Side-chain preferences of a nanobody against a DUF2384 domain-containing protein

A helical surface that mixes nonpolar side chains with polar and charged ones poses a chemical problem: a binder must cover the former while leaving the latter access to water or a suitable partner. Here a nanobody (VHH) addresses such a site on a DUF2384 domain-containing protein from Gammaproteobacteria. All structures and binding outcomes are computed estimates that only experiments could confirm.

Target sequence, possibly one domain of the protein: MVHRLTDPFSSLQRLSQSVVQAGEMLGLYRAEVARLLGLQCEDVGALFEGRNLLVEGSDAWDRAEQFIRLYQALHERMEGDGVRMYHWLRAESGEFGSSPFLLMVDEGRLADVLAYLEQG

Starting nanobody: QVQLQESGGGLVQAGGSLRLSCAASGTTSFFLYSGWYRQAPGKQREWVAGINFLDGISYADFVKGRFTISRDNAKNTVFLQMNSLKPEDTAVYYCNRSDLDTIGGDSPWGKGTQVTVSS

Folding the sequences together gives this model.
Amino acid sequence: MVHRLTDPFSSLQRLSQSVVQAGEMLGLYRAEVARLLGLQCEDVGALFEGRNLLVEGSDAWDRAEQFIRLYQALHERMEGDGVRMYHWLRAESGEFGSSPFLLMVDEGRLADVLAYLEQG
Amino acid sequence: QVQLQESGGGLVQAGGSLRLSCAASGTTSFFLYSGWYRQAPGKQREWVAGINFLDGISYADFVKGRFTISRDNAKNTVFLQMNSLKPEDTAVYYCNRSDLDTIGGDSPWGKGTQVTVSS
């Protein structure tokens, strides 16, 4: 008998699954999600397979929360238009001198992109 | 602080339907996850269904297609459509919803709504 005594969507699973799904919606490869979270590639694979490796209180957890906030702010700004969201992330910004995508994936500047989106 | 209010419970004959609602009020925030739970007399609370902010949906095995979870973001409300109800579905139904501030374990619960299914 399968006995379901607890929520299969624990707090860890809720954030982890949200990050995976948001990354997919923005066209991020697993390696790109790993870089924005500061994780090793094998750790991100576990997240994508539903195994919980995202530890509450870690740097990766904090970056995951920032990424979800970024997704929501971008979604609101682009009125839910996924094509506009995808292109905005990858277009070079005069303010940043590179694209928001490169800032968050390659340069560890996720918080700066989030702050820009939240000022509107 | 977020407050949750369940509604839509009641007394129904077996085979009938009910639609539960869970509305959020207070300091409204972005909910990553909303879930329905139930607790029958003398039993532990058990998970029924969940929906995340990107409409990823999951159901407990006992649901077997009888219930449908959905969300109305404009009203900040999540619903549970319950069809083909059975006496064993009798329970208090609760919702629990998480935002980024509460996802670490302190997600609020509603007060619950009684569902009673008579044979």

Numbering is sequential along each chain, without antibody conventions. Initially, binder F53 and L54 in CDR2 cover a patch that includes target S18, A22, I68 and Y71, while binder Y33, Y37, N96, S98 and I103 gather around target R14. Each design is compared with the best design so far and carried forward only if it ranks better.

The first design, L32I in CDR1, ranks about the same as the start. The leucine rests against target I68, whereas isoleucine only grazes R14, S18 and I68, and binder W47 leaves target F9. Close contact at position 32 therefore seems dispensable.

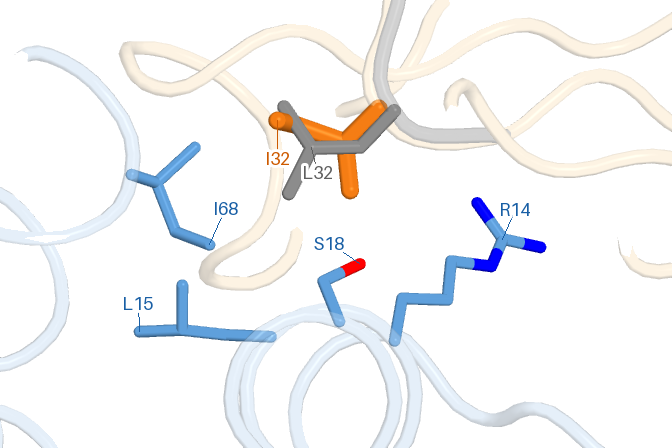
L32I beside target R14, L15, S18 and I68, with the old side chain gray, the new one orange and target residues blue. In every panel, a dashed line is a polar contact in that particular model; a bond that most other predictions lack is treated as absent in the text.

S98E in CDR3 ranks better and is carried forward. The serine hydrogen-bonds to target R14; glutamate forms a salt bridge with that arginine and a hydrogen bond to target S11. The pose shifts, separating binder L32 from target I68 and W47 from F9, and breaking the hydrogen bond from binder Y37 to R14. Pairing the positive charge with a carboxylate plausibly outweighs these losses.

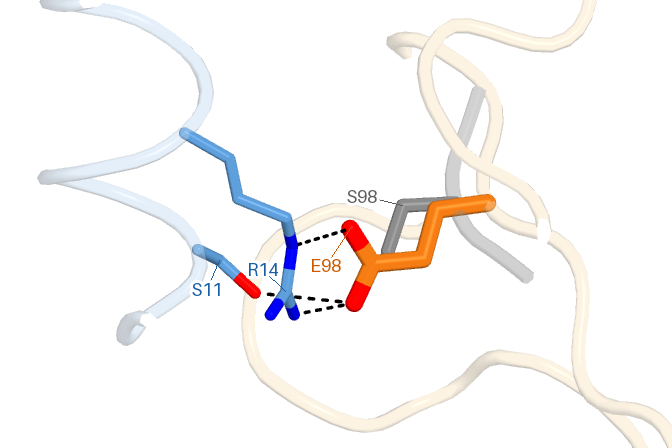
S98E with target S11 and R14.

With Y59A in CDR2, the ranking is essentially unchanged. Neither side chain makes a lasting contact with the target, consistent with a position outside the interface.

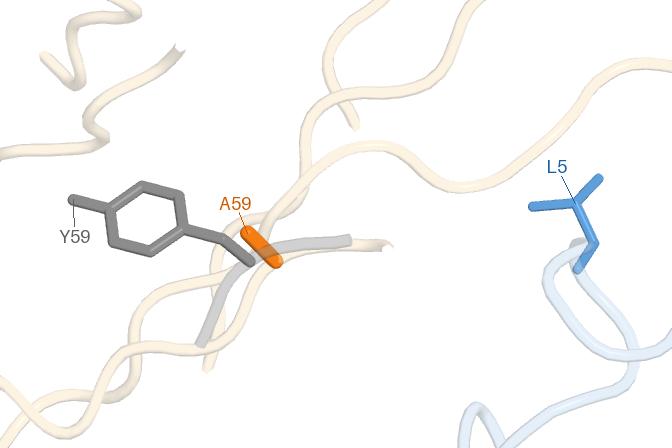
Y59A with target L5.

Y33F in CDR1 ranks level with the best design so far. The ring still lies against target R14 and now also meets L15, suggesting that the tyrosine hydroxyl contributes little.

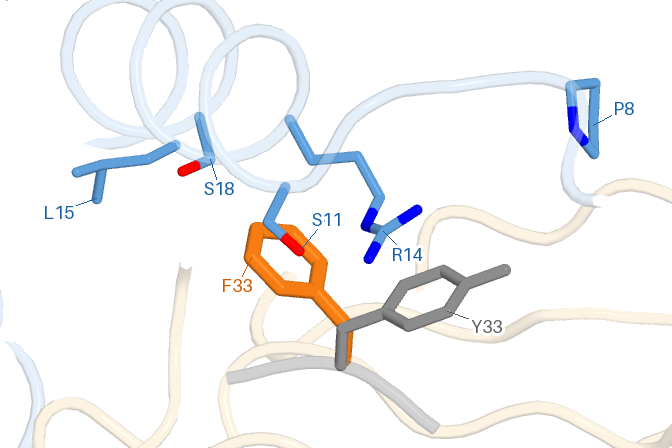
Y33F with target P8, S11, R14, L15 and S18.

The CDR2 substitution N52T ranks worse. Asparagine hydrogen-bonds to target Q21, which the shorter, branched threonine only brushes. In the shifted pose, binder E98 and I103 settle against target R14, but binder F53, L54 and I103 lose target I68, A22 and W61, respectively. The cost may lie in this wider disturbance as well as in the missing bond.

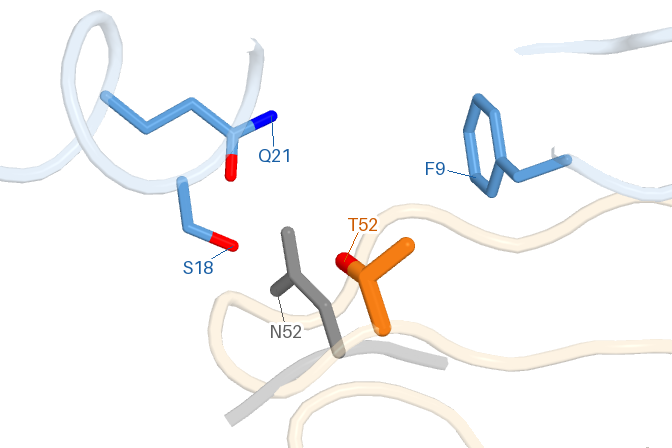
N52T with target F9, S18 and Q21.

G104P in CDR3 leaves the ranking much as it was. Glycine skims target S11, whereas proline nestles against L12, E56 and W61. The pose moves, adding among other contacts a salt bridge from binder D101 to target R69 and a hydrogen bond from binder Y37 to target D7. These additions do not explain the flat result.

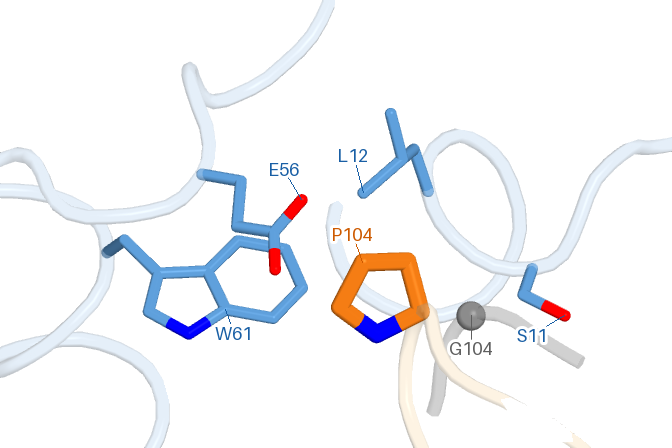
G104P with target S11, L12, E56 and W61.

A design combining L32V and N52W ranks far worse. Beforehand, binder L32 lightly touches target L15, S18 and I68, and N52 hydrogen-bonds to Q21; afterwards, the complex cannot be modelled reliably. A bulky tryptophan could crowd CDR2, but its effect cannot be separated from that of the valine.

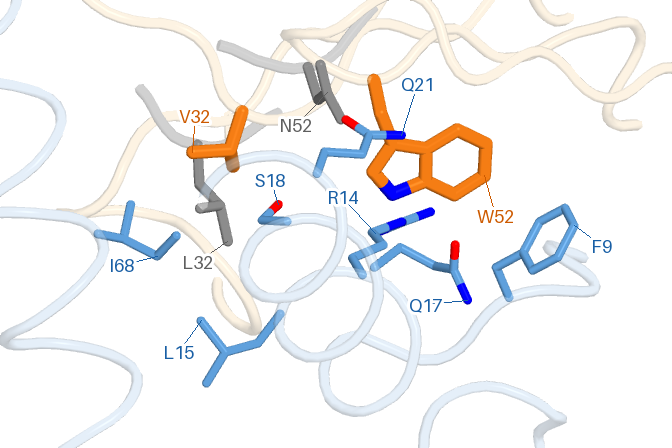
N52W and L32V with target F9, R14, L15, Q17, S18, Q21 and I68.

L54N in CDR2 ranks worse. Leucine covers target Q21, A22 and Y71, while asparagine meets Q21 and M25. Nearby, binder F53 trades target I68 for A22, and binder L100 takes up I68. A polar amide is probably a poor replacement for hydrocarbon against the alanine methyl group and tyrosine ring.

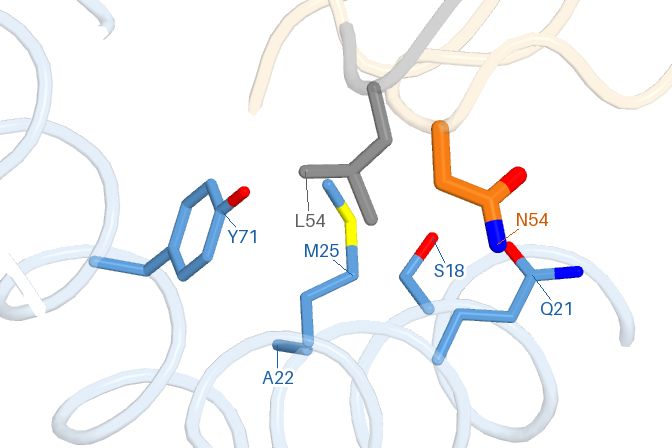
L54N with target S18, Q21, A22, M25 and Y71.

Little changes in the ranking with L100I in CDR3. Isoleucine keeps the leucine's contact with target R69 and adds I68, while binder D101 gains a salt bridge to R69. The two isomers appear interchangeable despite these additions.

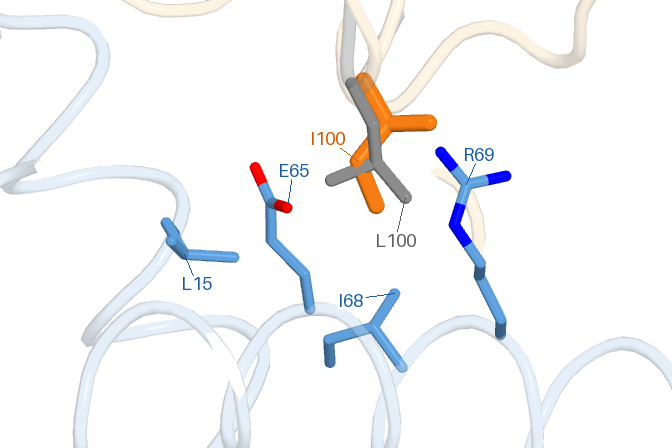
L100I with target L15, E65, I68 and R69.

F53Q in CDR2 ranks far worse. Phenylalanine sits against target S18, I68 and Y71, and with glutamine no dependable binding arrangement emerges. A flexible, polar side chain presumably cannot replace the ring on this largely nonpolar patch.

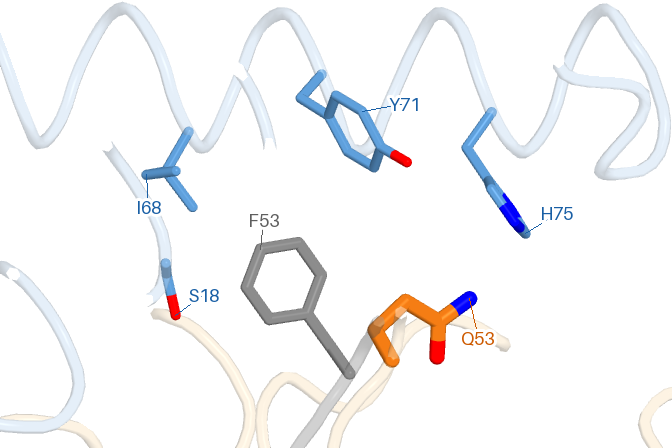
F53Q with target S18, I68, Y71 and H75.

With Y33L, the design ranks far worse, and its placement on the target becomes uncertain. The tyrosine lies against target R14. Since phenylalanine is tolerated here, the likely requirement is a flat aromatic ring, a shape that suits arginine and that leucine lacks.

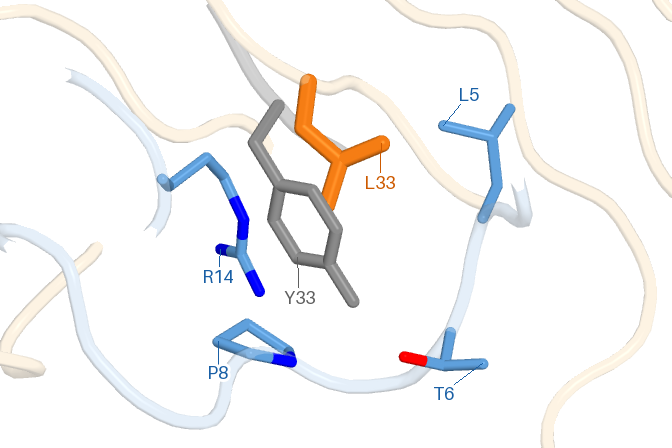
Y33L with target L5, T6, P8 and R14.

The F53T design ranks far worse and gives no trustworthy complex. Threonine is probably too small to span target S18, I68 and Y71 as phenylalanine does. Together with F53Q, this points to the ring as an anchor.

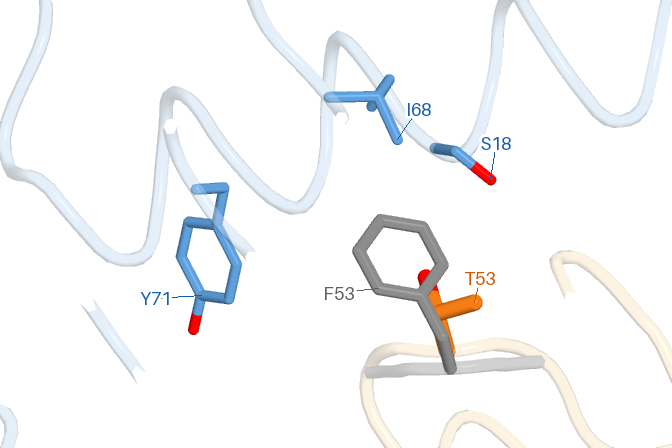
F53T, laid onto the earlier design's pose, with target S18, I68 and Y71.

S58A in CDR2 ranks about the same. Both small side chains touch target L5, so the hydroxyl seems unimportant, as does the contact that binder W47 loses with target D7.

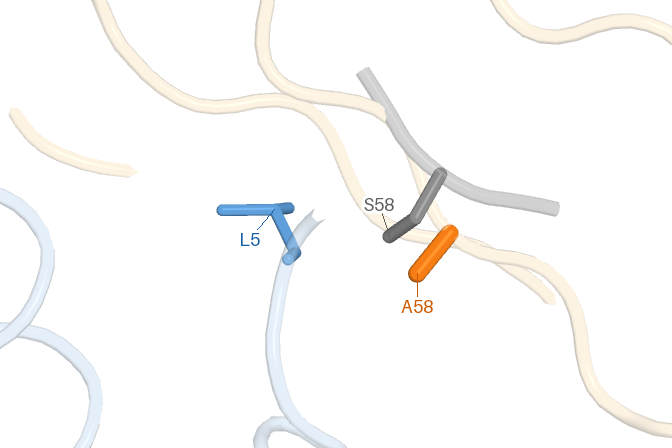
S58A with target L5.

F30R in CDR1 ranks better and, with E98 retained, becomes the best design so far. Phenylalanine contacts target I68 and Q72; arginine runs along Q72 and A73 to form a salt bridge with E76. Target Q72 also gains a hydrogen bond to the backbone of binder F31 and a contact with F53, although binder N52 loses its bond to target Q21. Arginine probably suits this spot because its long chain preserves surface contact while delivering a complementary charge.

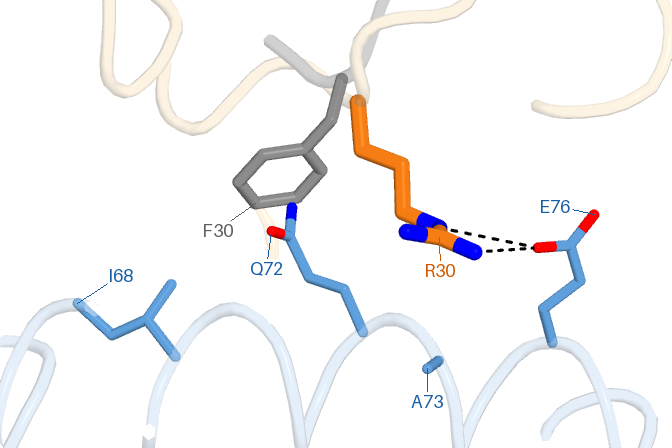
F30R with target I68, Q72, A73 and E76.

N52P ranks far worse. The asparagine by now only grazes target Q21, and proline has no persistent target contact. The pose shifts: the backbone of binder D55 bonds to Q21 and E98 lies closer against R14, but binder F31 loses its bond to Q72 and L54 leaves S18. With so little direct contact to lose, the result suggests that N52 helps shape CDR2, a role that could also explain N52T.

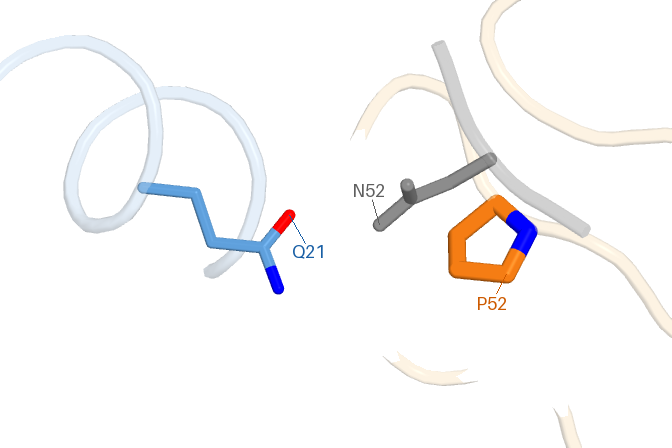
N52P with target Q21.

Made together, F53Y and L100F rank better, and both are kept. Binder Y53 preserves the ring's contacts with target S18, I68, Y71 and Q72 and adds hydrogen bonds to the side chain and backbone of S18. Binder L100 meets target E65 and R69, whereas F100 lies against L15, W61, E65 and I68. Either the new hydrogen bonding or the broader nonpolar cover could account for the gain, as neither substitution is tested alone.

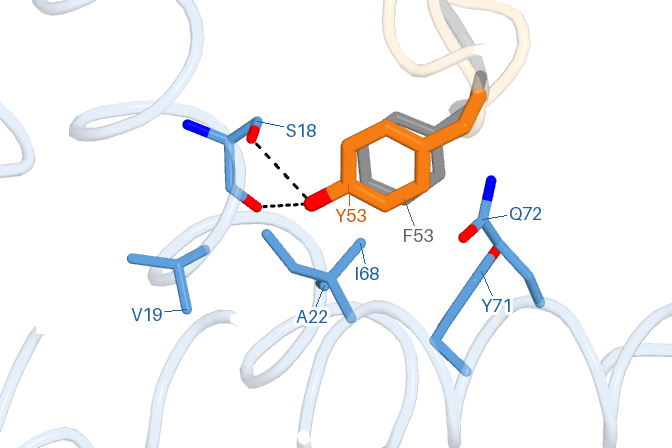
F53Y with target S18, V19, A22, I68, Y71 and Q72.

This design, carrying F30R, F53Y, S98E and L100F, is the best overall. It ranks far better than the start, and its interface is predicted with confidence.

Final nanobody: QVQLQESGGGLVQAGGSLRLSCAASGTTSRFLYSGWYRQAPGKQREWVAGINYLDGISYADFVKGRFTISRDNAKNTVFLQMNSLKPEDTAVYYCNREDFDTIGGDSPWGKGTQVTVSS

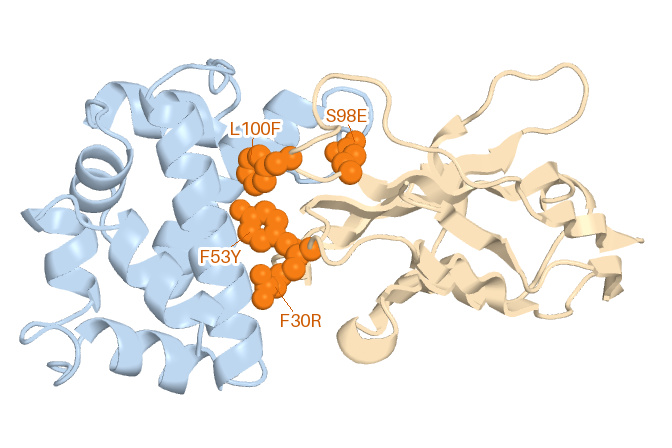
The final complex, with the target pale blue, the binder pale orange and side chains that differ from the start as orange spheres.

For this target, the predictions favor a nonpolar center flanked by complementary charges. The center calls for an aromatic ring at binder position 53 against target S18, I68 and Y71, and a hydrophobic side chain such as leucine at 54 over A22 and Y71. Tyrosine at 53 and phenylalanine at 100 are favored as a pair, with F100 and binder I103 covering target L15 and W61. On one flank, target R14 is best matched by glutamate at binder position 98 and an aromatic ring at 33; on the other, target E76 is matched by arginine at 30.

The predictions argue against glutamine or threonine at binder position 53, asparagine at 54 and leucine at 33. They also favor keeping N52, even where it makes little direct contact. The single substitutions tried at 32, 58, 59 and 104 make little difference, and added contacts alone do not guarantee stronger predicted binding.